# Fitting a nanobody to a bacterial ferredoxin

How does a binder grip a surface with few large side chains to hold? This site on a bacterial ferredoxin, a small electron-transfer protein, mixes glycine-rich backbone with scattered nonpolar and polar groups. Each nanobody side chain that faces it must suit both its shape and its chemistry.

Target sequence: MSEEVQAKKIVVDQDICIGCGGCVSVAPDYFELNDEGKSVVIKEYNESDQKLIEEAITACPVQAISLE

Starting nanobody: QVQLVESGGGVVQAGGSLRLSCAASGSIAHILYMAWYRQAPGNVRRLVAAIVMEHGNTNYEDSVRGRFTISRDNAENTVSLQMNSLKPEDTAIYYCNVGYIDAYYGRFADSWGQGTQVTVSS

Computed backbone of the complex, before any changes:
């Protein structure tokens, strides 16, 4: 691993998100719904969870979640 | 283990209306969302509208906003799409999609309908 590790970041677009709960159901350690009913990220991305996060991204019908 | 029954497609003149319906049944603990997608010939399947079943929040593709209305009936696990002011560009196969928590395993899954044709003639 190089000294300058690219850290991927989970992002939920607050304008697109409709609060379906799919990502929270798939990865509850990473997502929760806030007071506005929208998904927010509560844990920094860990590459060991890549498949879990990709599943959470797929669970969003409006494609509000990305890895950047 | 979840089946979707779609209905309401057909042929209509431009400016007309159609109402699509989709009912989900099977091994469901609860539904998170239901959605309509469409696929025109030579194109990829794209989201038209989605609704969150618990609180009714919706999202619409820009080209249908103001013309199409998605609605839900939680008691019947049903979603409808009221399509008004139809245009030839709306011609596509429309697919129902459901995201749900499986009653047997207690985890997220999704399912698709077989699709229903909507044809809008000019």
């Amino acid at each position: 691993m190089s000294e300058e590790v690219q850290a991927k970041k989970i992002v939920v677009d607050q304008d697109i998100c409709i609060g379906c709960g799919g990502c929270v159901s798939v990865a509850p350690d990473y997502f929760e719904l806030n007071d506005e009913g929208k998904s927010v990220v509560i844990k920094e991305y860990n590459e060991s969870d890549q498949k879990l996060i990709e599943e959470a991204i797929t669970a969003c019908p409006v494609q509000a979640i990305s890895l950047e | 283990q979840v089946q979707l029954v779609e209905s309401g497609g057909g042929v209509v003149q431009a400016g007309g209306s159609l109402r699509l319906s989709c009912a989900a049944s099977g091994s469901i603990a609860h539904i998170l969302y239901m959605a309509w997608y469409r696929q025109a010939p030579g194109n990829v399947r794209r989201l038209v509208a989605a609704i969150v079943m618990e609180h009714g929040n919706t999202n619409y593709e820009d080209s249908v906003r103001g013309r199409f209305t998605i609605s839900r009936d939680n008691a019947e696990n049903t979603v409808s799409l009221q399509m008004n002011s139809l245009k030839p560009e709306d011609t596509a196969i429309y697919y129902c999609n459901v995201g749900y928590i499986d009653a047997y395993y207690g985890r997220f899954a999704d399912s698709w309908g077989q699709g229903t044709q909507v044809t809008v003639s000019s």

Structures and outcomes here all come from computation, and no affinity has been measured. Each round alters the parent sequence, meaning the best design so far, and is compared with it. Residues are numbered sequentially along each chain, not by an antibody scheme. Substitutions are always in the nanobody, whose binding loops are CDR1, CDR2 and CDR3.

## Round 1

What follows from I to W at position 101, where the CDR3 isoleucine only grazes target S25?

Predicted binding is weaker, and I101 stays. The variant has no reliably modelled pose, so its contacts cannot be read. The large indole ring may need more room than this edge of the site offers.

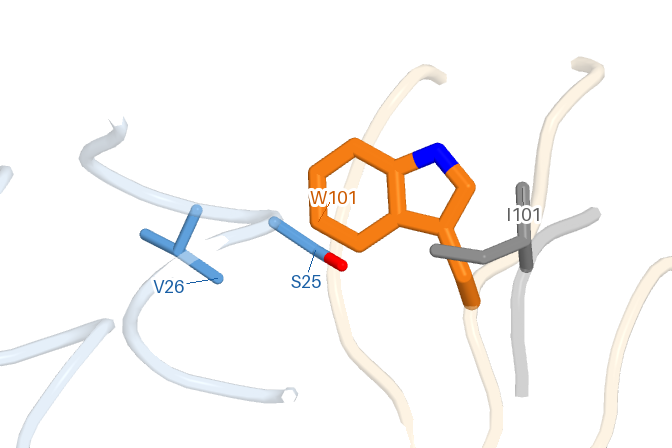
I to W at position 101 near target S25 and V26, with the old side chain gray, the new one orange and target residues blue. Here and below, any dashes link polar atoms that lie close in one sampled model; the discussion ignores those that don't recur across predictions.

## Round 2

In CDR2, H55 forms a hydrogen bond to the backbone of target G19. What does H to L at position 55 do?

Predicted binding is essentially unchanged, so the parent sequence keeps histidine. Leucine cannot make that bond and only brushes G19, which suggests that the bond contributes little overall in this setting.

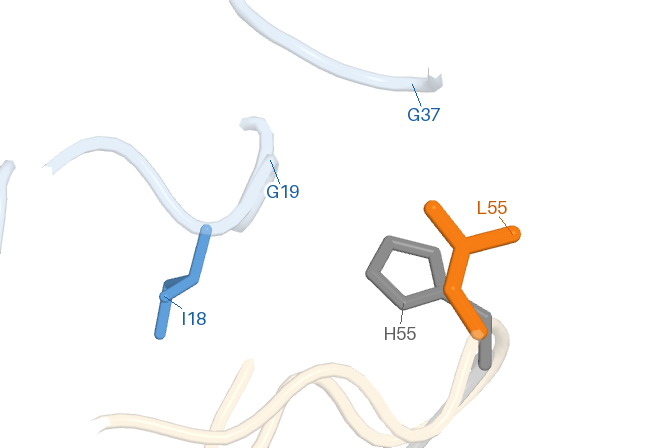
H to L at position 55, with target I18, G19 and G37.

## Round 3

How does the design respond to N to Q at position 59, where the CDR2 asparagine rests against target V62?

Predicted binding is stronger, and Q59 enters the parent sequence. Glutamine also rests against V62, so the contacts do not explain the gain. Its extra methylene may let the same amide group settle more comfortably.

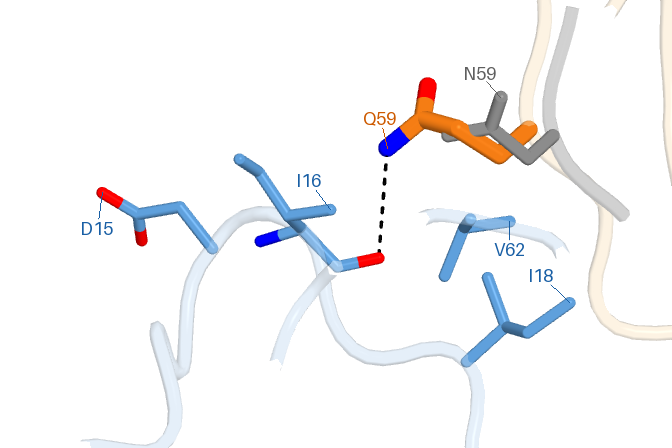
N to Q at position 59, with target D15, I16, I18 and V62.

## Round 4

L32 in CDR1 lightly touches target C20, G21, G22 and S25. What comes of L to Y at position 32?

The substitution reduces predicted binding and is dropped. No dependable pose emerges. Tyrosine adds both an aromatic ring and a hydroxyl, and this round alone cannot tell which is responsible.

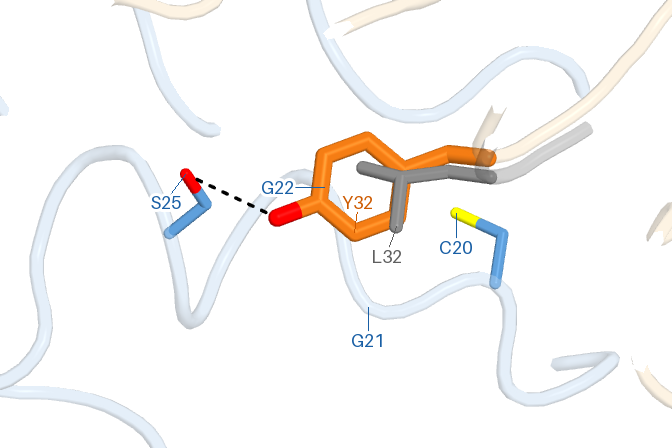
L to Y at position 32, with target C20, G21, G22 and S25.

## Round 5

What is the effect of V to A at position 52, where the CDR2 valine lies against target I18, G19 and C20?

Predicted binding improves, and A52 is carried forward. Alanine keeps contact with I18 and C20 but gives up G19, while nanobody Q59 gains a hydrogen bond to the backbone of target D15. A smaller side chain probably lets CDR2 seat itself better, helping a residue some way along the chain.

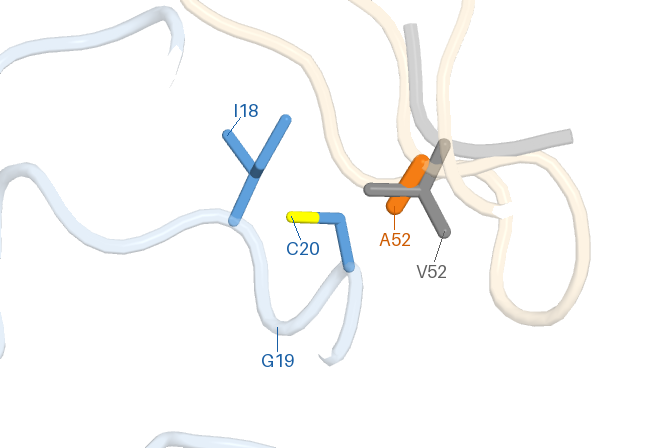
V to A at position 52, with target I18, G19 and C20.

## Round 6

L32 skims target C20, G21, G22 and S25, while N57 in CDR2 lies against target I18 and hydrogen bonds to its backbone. What happens with L to I at position 32 together with N to F at position 57?

Predicted binding is weaker for the pair, and neither is kept. I32 presses on C20, and F57 keeps contact with I18 without the hydrogen bond. Losing that bond is a plausible cost, but the two effects cannot be separated.

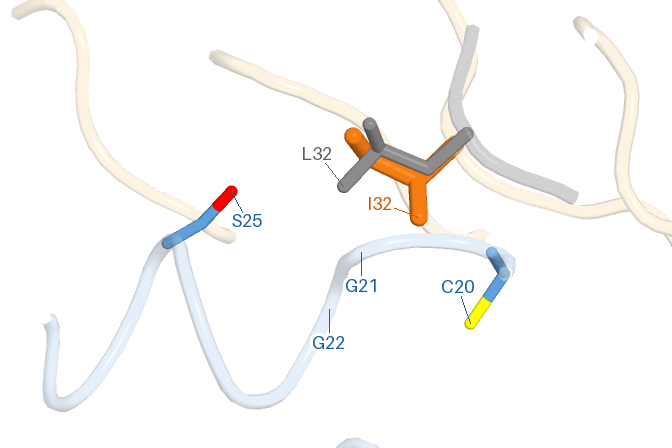
L to I at position 32, with target C20, G21, G22 and S25.

## Round 7

A52 sits against target I18 and C20. How does A to M at position 52 fare?

Predicted binding is far weaker, so alanine remains. The nanobody cannot be placed on the target with confidence. Since alanine also outperforms valine, the likely reason is a space too tight for methionine's long side chain.

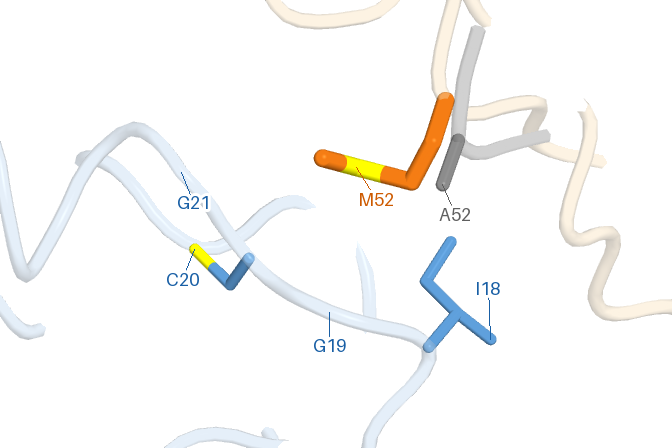
A to M at position 52, with target I18, G19, C20 and G21.

## Round 8

What results from T to R at position 58, where the CDR2 threonine makes only slight contact with target I18?

Predicted binding stays about the same, and T58 is retained. Arginine touches I18 just as lightly. This side chain probably points mostly toward solvent, where added length and charge matter little.

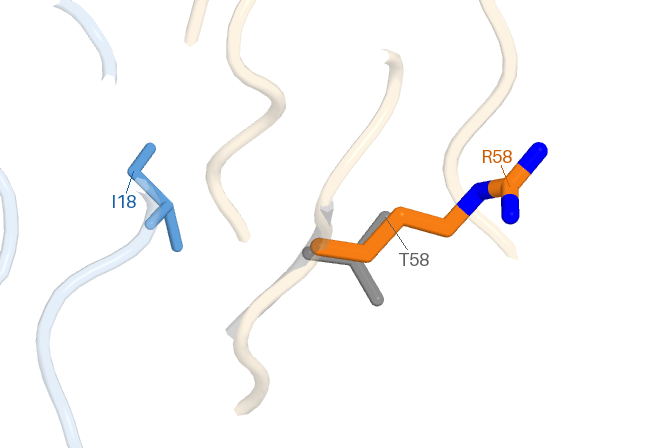
T to R at position 58, beside target I18.

## Round 9

Q59 now hydrogen bonds to the backbone of target D15 and I16 and rests on V62. What does Q to N at position 59 do in this parent sequence?

The reversal reduces predicted binding, so glutamine stays. Asparagine holds on to V62 but loses the backbone bonds. Being one methylene shorter, it apparently cannot bring its amide within reach, a preference for glutamine that agrees with round 3.

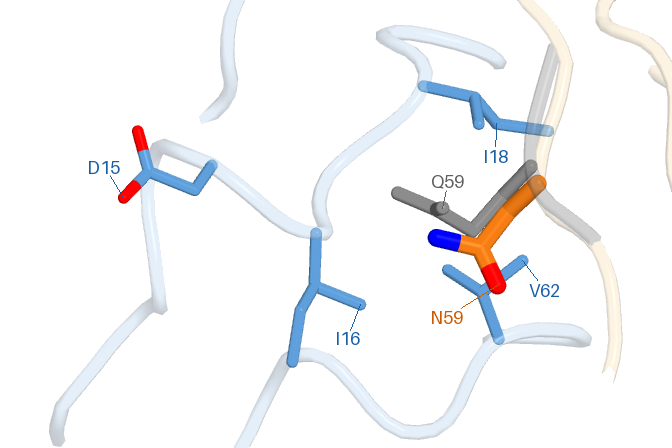
Q to N at position 59, with target D15, I16, I18 and V62.

## Round 10

F108 in CDR3 covers G22, V26 and A59 on the target's helices. What follows from F to H at position 108?

Predicted binding is reduced, and F108 is kept. Histidine still meets V26 and A59 but loses G22. Its smaller, more polar ring is probably a poorer cover for this nonpolar patch.

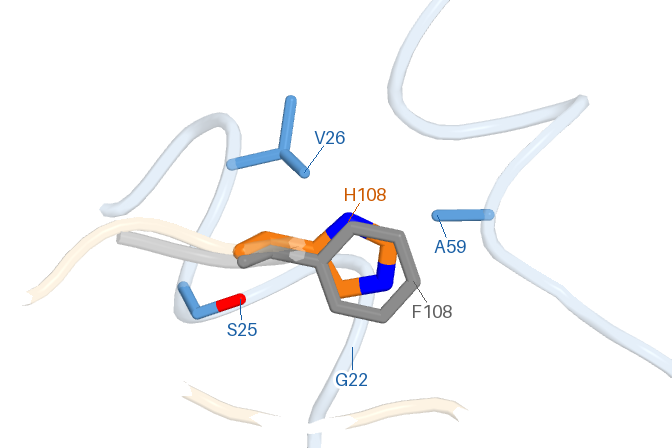
F to H at position 108, with target G22, S25, V26 and A59.

## Round 11

A52 contacts target I18 and C20, and F108 contacts target G22, V26 and A59. What comes of combining A to R at position 52 with F to V at position 108?

Predicted binding falls sharply, and both substitutions are discarded. There is no trustworthy pose to inspect. Arginine may crowd position 52, as methionine seems to, and valine may be too short to replace the ring, but the share of each is unknown.

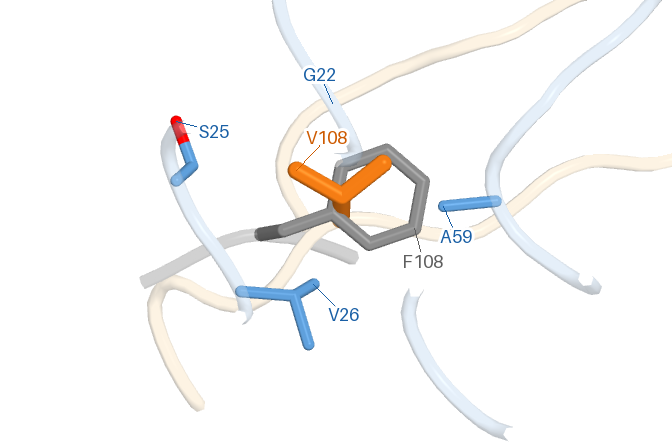
F to V at position 108, with target G22, S25, V26 and A59.

## Round 12

L32 still makes glancing contact with target C20, G21, G22 and S25. How does the design respond to L to F at position 32?

Predicted binding is stronger, and F32 joins the parent sequence. The ring packs against that whole stretch. Glycines leave the backbone exposed, and a flat aromatic face likely covers it better than branched leucine does. Tyrosine's result in round 4, though on an earlier parent sequence, suggests that an added hydroxyl is poorly accommodated.

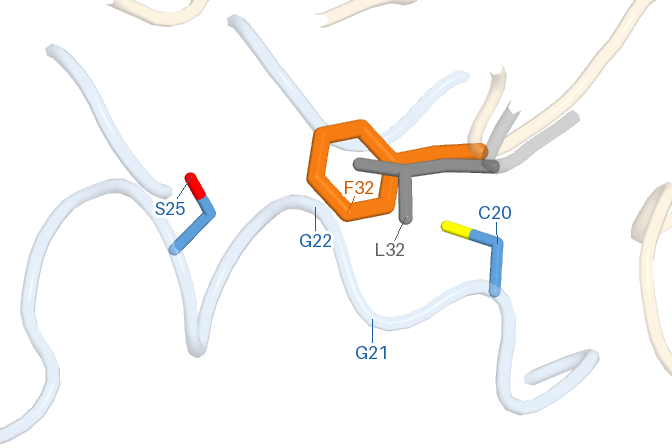
L to F at position 32, with target C20, G21, G22 and S25.

## Round 13

T58 grazes target I18, while F108 lies across target G22, V26 and A59. What is the effect of T to Y at position 58 plus F to Q at position 108?

Together they weaken predicted binding, and the parent sequence stands. Y58 hardly touches I18, and Q108 retains only V26, although nanobody Q59 gains contact with target I16 and I18. Rounds 8 and 10 point to the lost ring at 108 as the likelier cause, without isolating it.

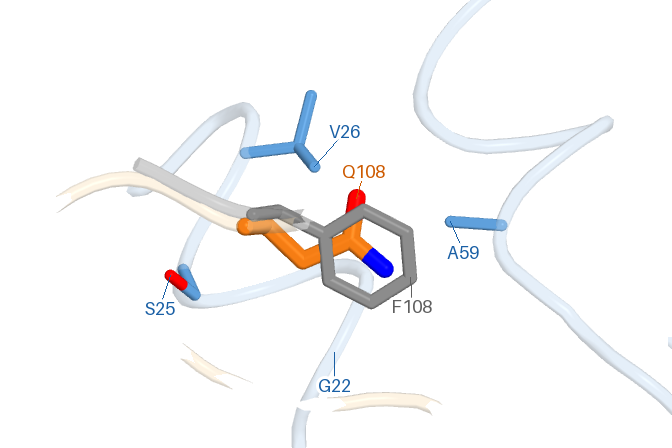
F to Q at position 108, with target G22, S25, V26 and A59.

## Round 14

In the current parent sequence, H55 only brushes target G19, and I101 only brushes target S25. What happens with H to L at position 55 and I to N at position 101?

Predicted binding is improved, and both are carried forward. L55 nestles against target G19 and G37, N101 hydrogen bonds to S25, and nanobody Q59 gains packing with target I16 and I18. Leucine alone makes no clear difference in round 2, but that is a different parent sequence, so the gain could come from either substitution or from both.

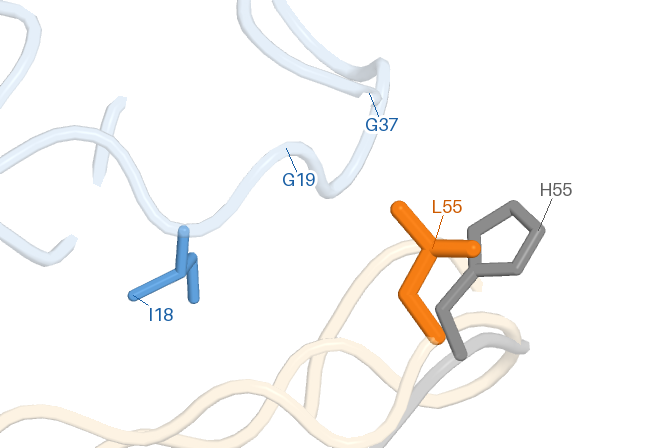
H to L at position 55, with target I18, G19 and G37.

## Round 15

F32 lies along target C20, G21, G22 and S25. What does F to P at position 32 do?

Predicted binding is much weaker, and proline is rejected. It reaches C20 and G22 but not G21 or S25. Its small ring covers less surface, and its constrained backbone may also reshape CDR1.

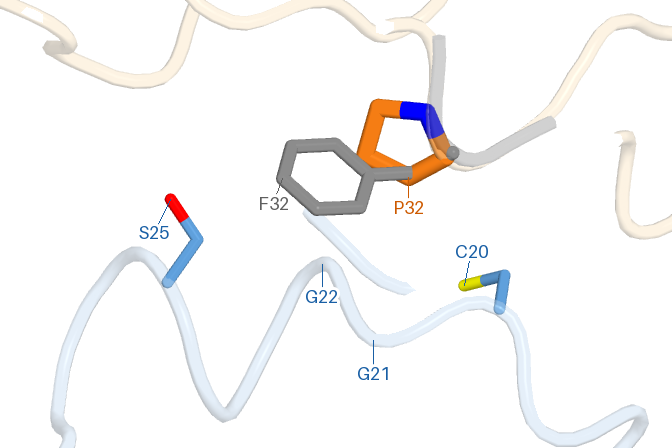
F to P at position 32, with target C20, G21, G22 and S25.

## Round 16

How does F to D at position 32 fare, replacing the ring that contacts target C20, G21, G22 and S25?

Predicted binding drops steeply, so F32 stays. Aspartate forms a hydrogen bond to S25 but packs only against G22. The new bond probably cannot repay the lost packing and the cost of partly removing a charge from water.

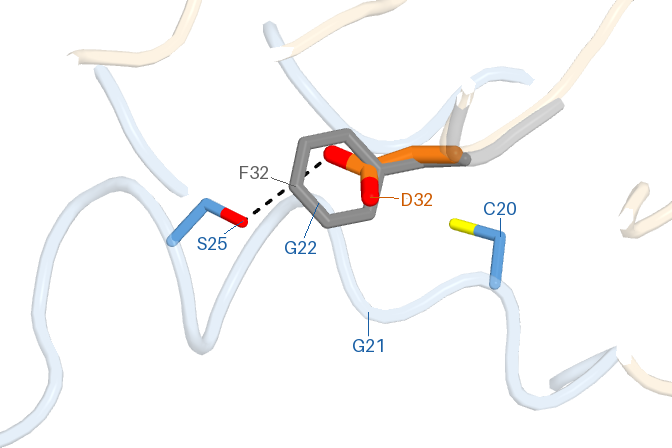
F to D at position 32, with target C20, G21, G22 and S25.

## Round 17

T58 remains in light contact with target I18. What results from T to I at position 58?

There is no appreciable change in predicted binding, and threonine is kept. Isoleucine also just grazes I18. With charged and nonpolar replacements behaving alike, this position seems to lie outside the working interface.

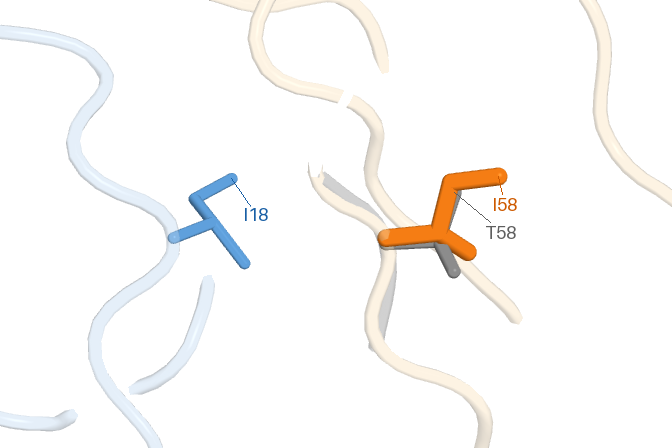
T to I at position 58, beside target I18.

## Round 18

What comes of F to Q at position 32, where phenylalanine spans target C20, G21, G22 and S25?

Predicted binding is greatly reduced, and the parent sequence is left as it is. Glutamine meets C20, G21 and G22 but not S25, and nanobody Q59 loses its packing against target I16. A flexible polar chain can touch much of the same surface yet apparently cannot replace a broad, rigid, nonpolar face.

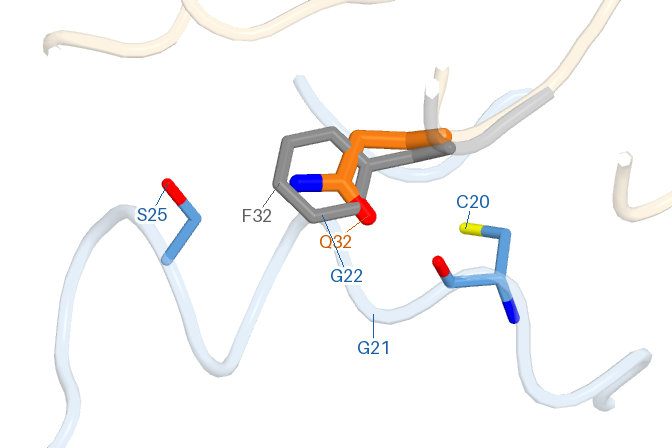
F to Q at position 32, with target C20, G21, G22 and S25.

## Round 19

F108 rests on target G22, V26 and A59. What follows from F to Y at position 108?

Predicted binding is about unchanged, so phenylalanine remains. Tyrosine preserves the packing and adds a hydrogen bond to the backbone of A59. That bond may only offset the hydroxyl's lost bonds to water, leaving the shared ring to do the work.

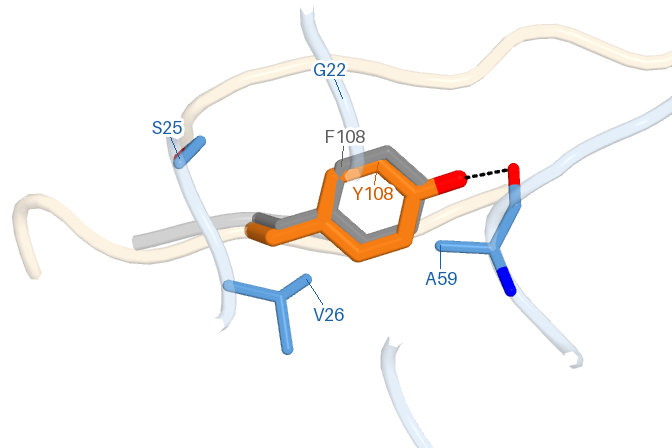
F to Y at position 108, with target G22, S25, V26 and A59.

## The resulting design

The best design is the one from round 14, whose predicted binding is far stronger than that of the starting nanobody, with a confidently modelled interface. It carries L to F at position 32, V to A at position 52, H to L at position 55, N to Q at position 59 and I to N at position 101.

Final nanobody: QVQLVESGGGVVQAGGSLRLSCAASGSIAHIFYMAWYRQAPGNVRRLVAAIAMELGNTQYEDSVRGRFTISRDNAENTVSLQMNSLKPEDTAIYYCNVGYNDAYYGRFADSWGQGTQVTVSS

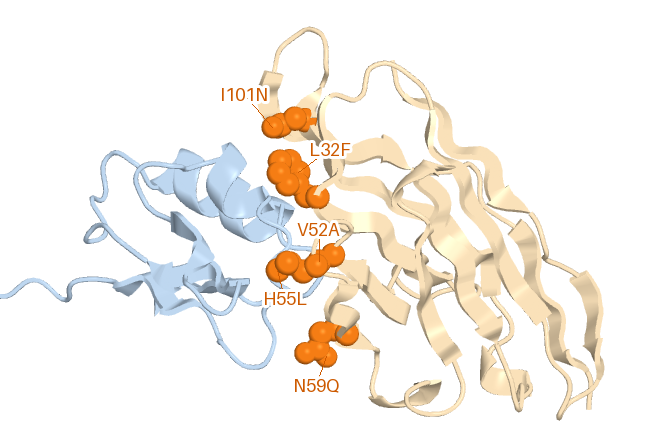
The whole final complex, with the target pale blue, the nanobody pale orange and side chains that differ from the start as orange spheres.

## What this target wants from a binder

The predictions favor aromatic rings at nanobody positions 32 and 108. Phenylalanine is the best residue tried at 32, over target C20, G21, G22 and S25. At 108, phenylalanine and tyrosine serve about equally over target G22, V26 and A59.

In CDR2, they favor a small alanine at 52 and a glutamine at 59, long enough to reach the backbone of target D15 and I16. Leucine at 55, against target G19 and G37, and asparagine at 101, bonded to target S25, are supported as a pair. N57 keeps a backbone hydrogen bond to target I18, though it is never varied alone. Nanobody Y33, L47 and A50 complete the modelled interface around target C20, P61 and V62 and remain untested, while position 58 appears tolerant.

The predictions disfavor long side chains at 52, tryptophan at 101, smaller polar residues at 108, and proline, aspartate, glutamine or tyrosine at 32. They favor close nonpolar coverage of the glycine-rich surface, with hydrogen bonds added where they cost none of that coverage.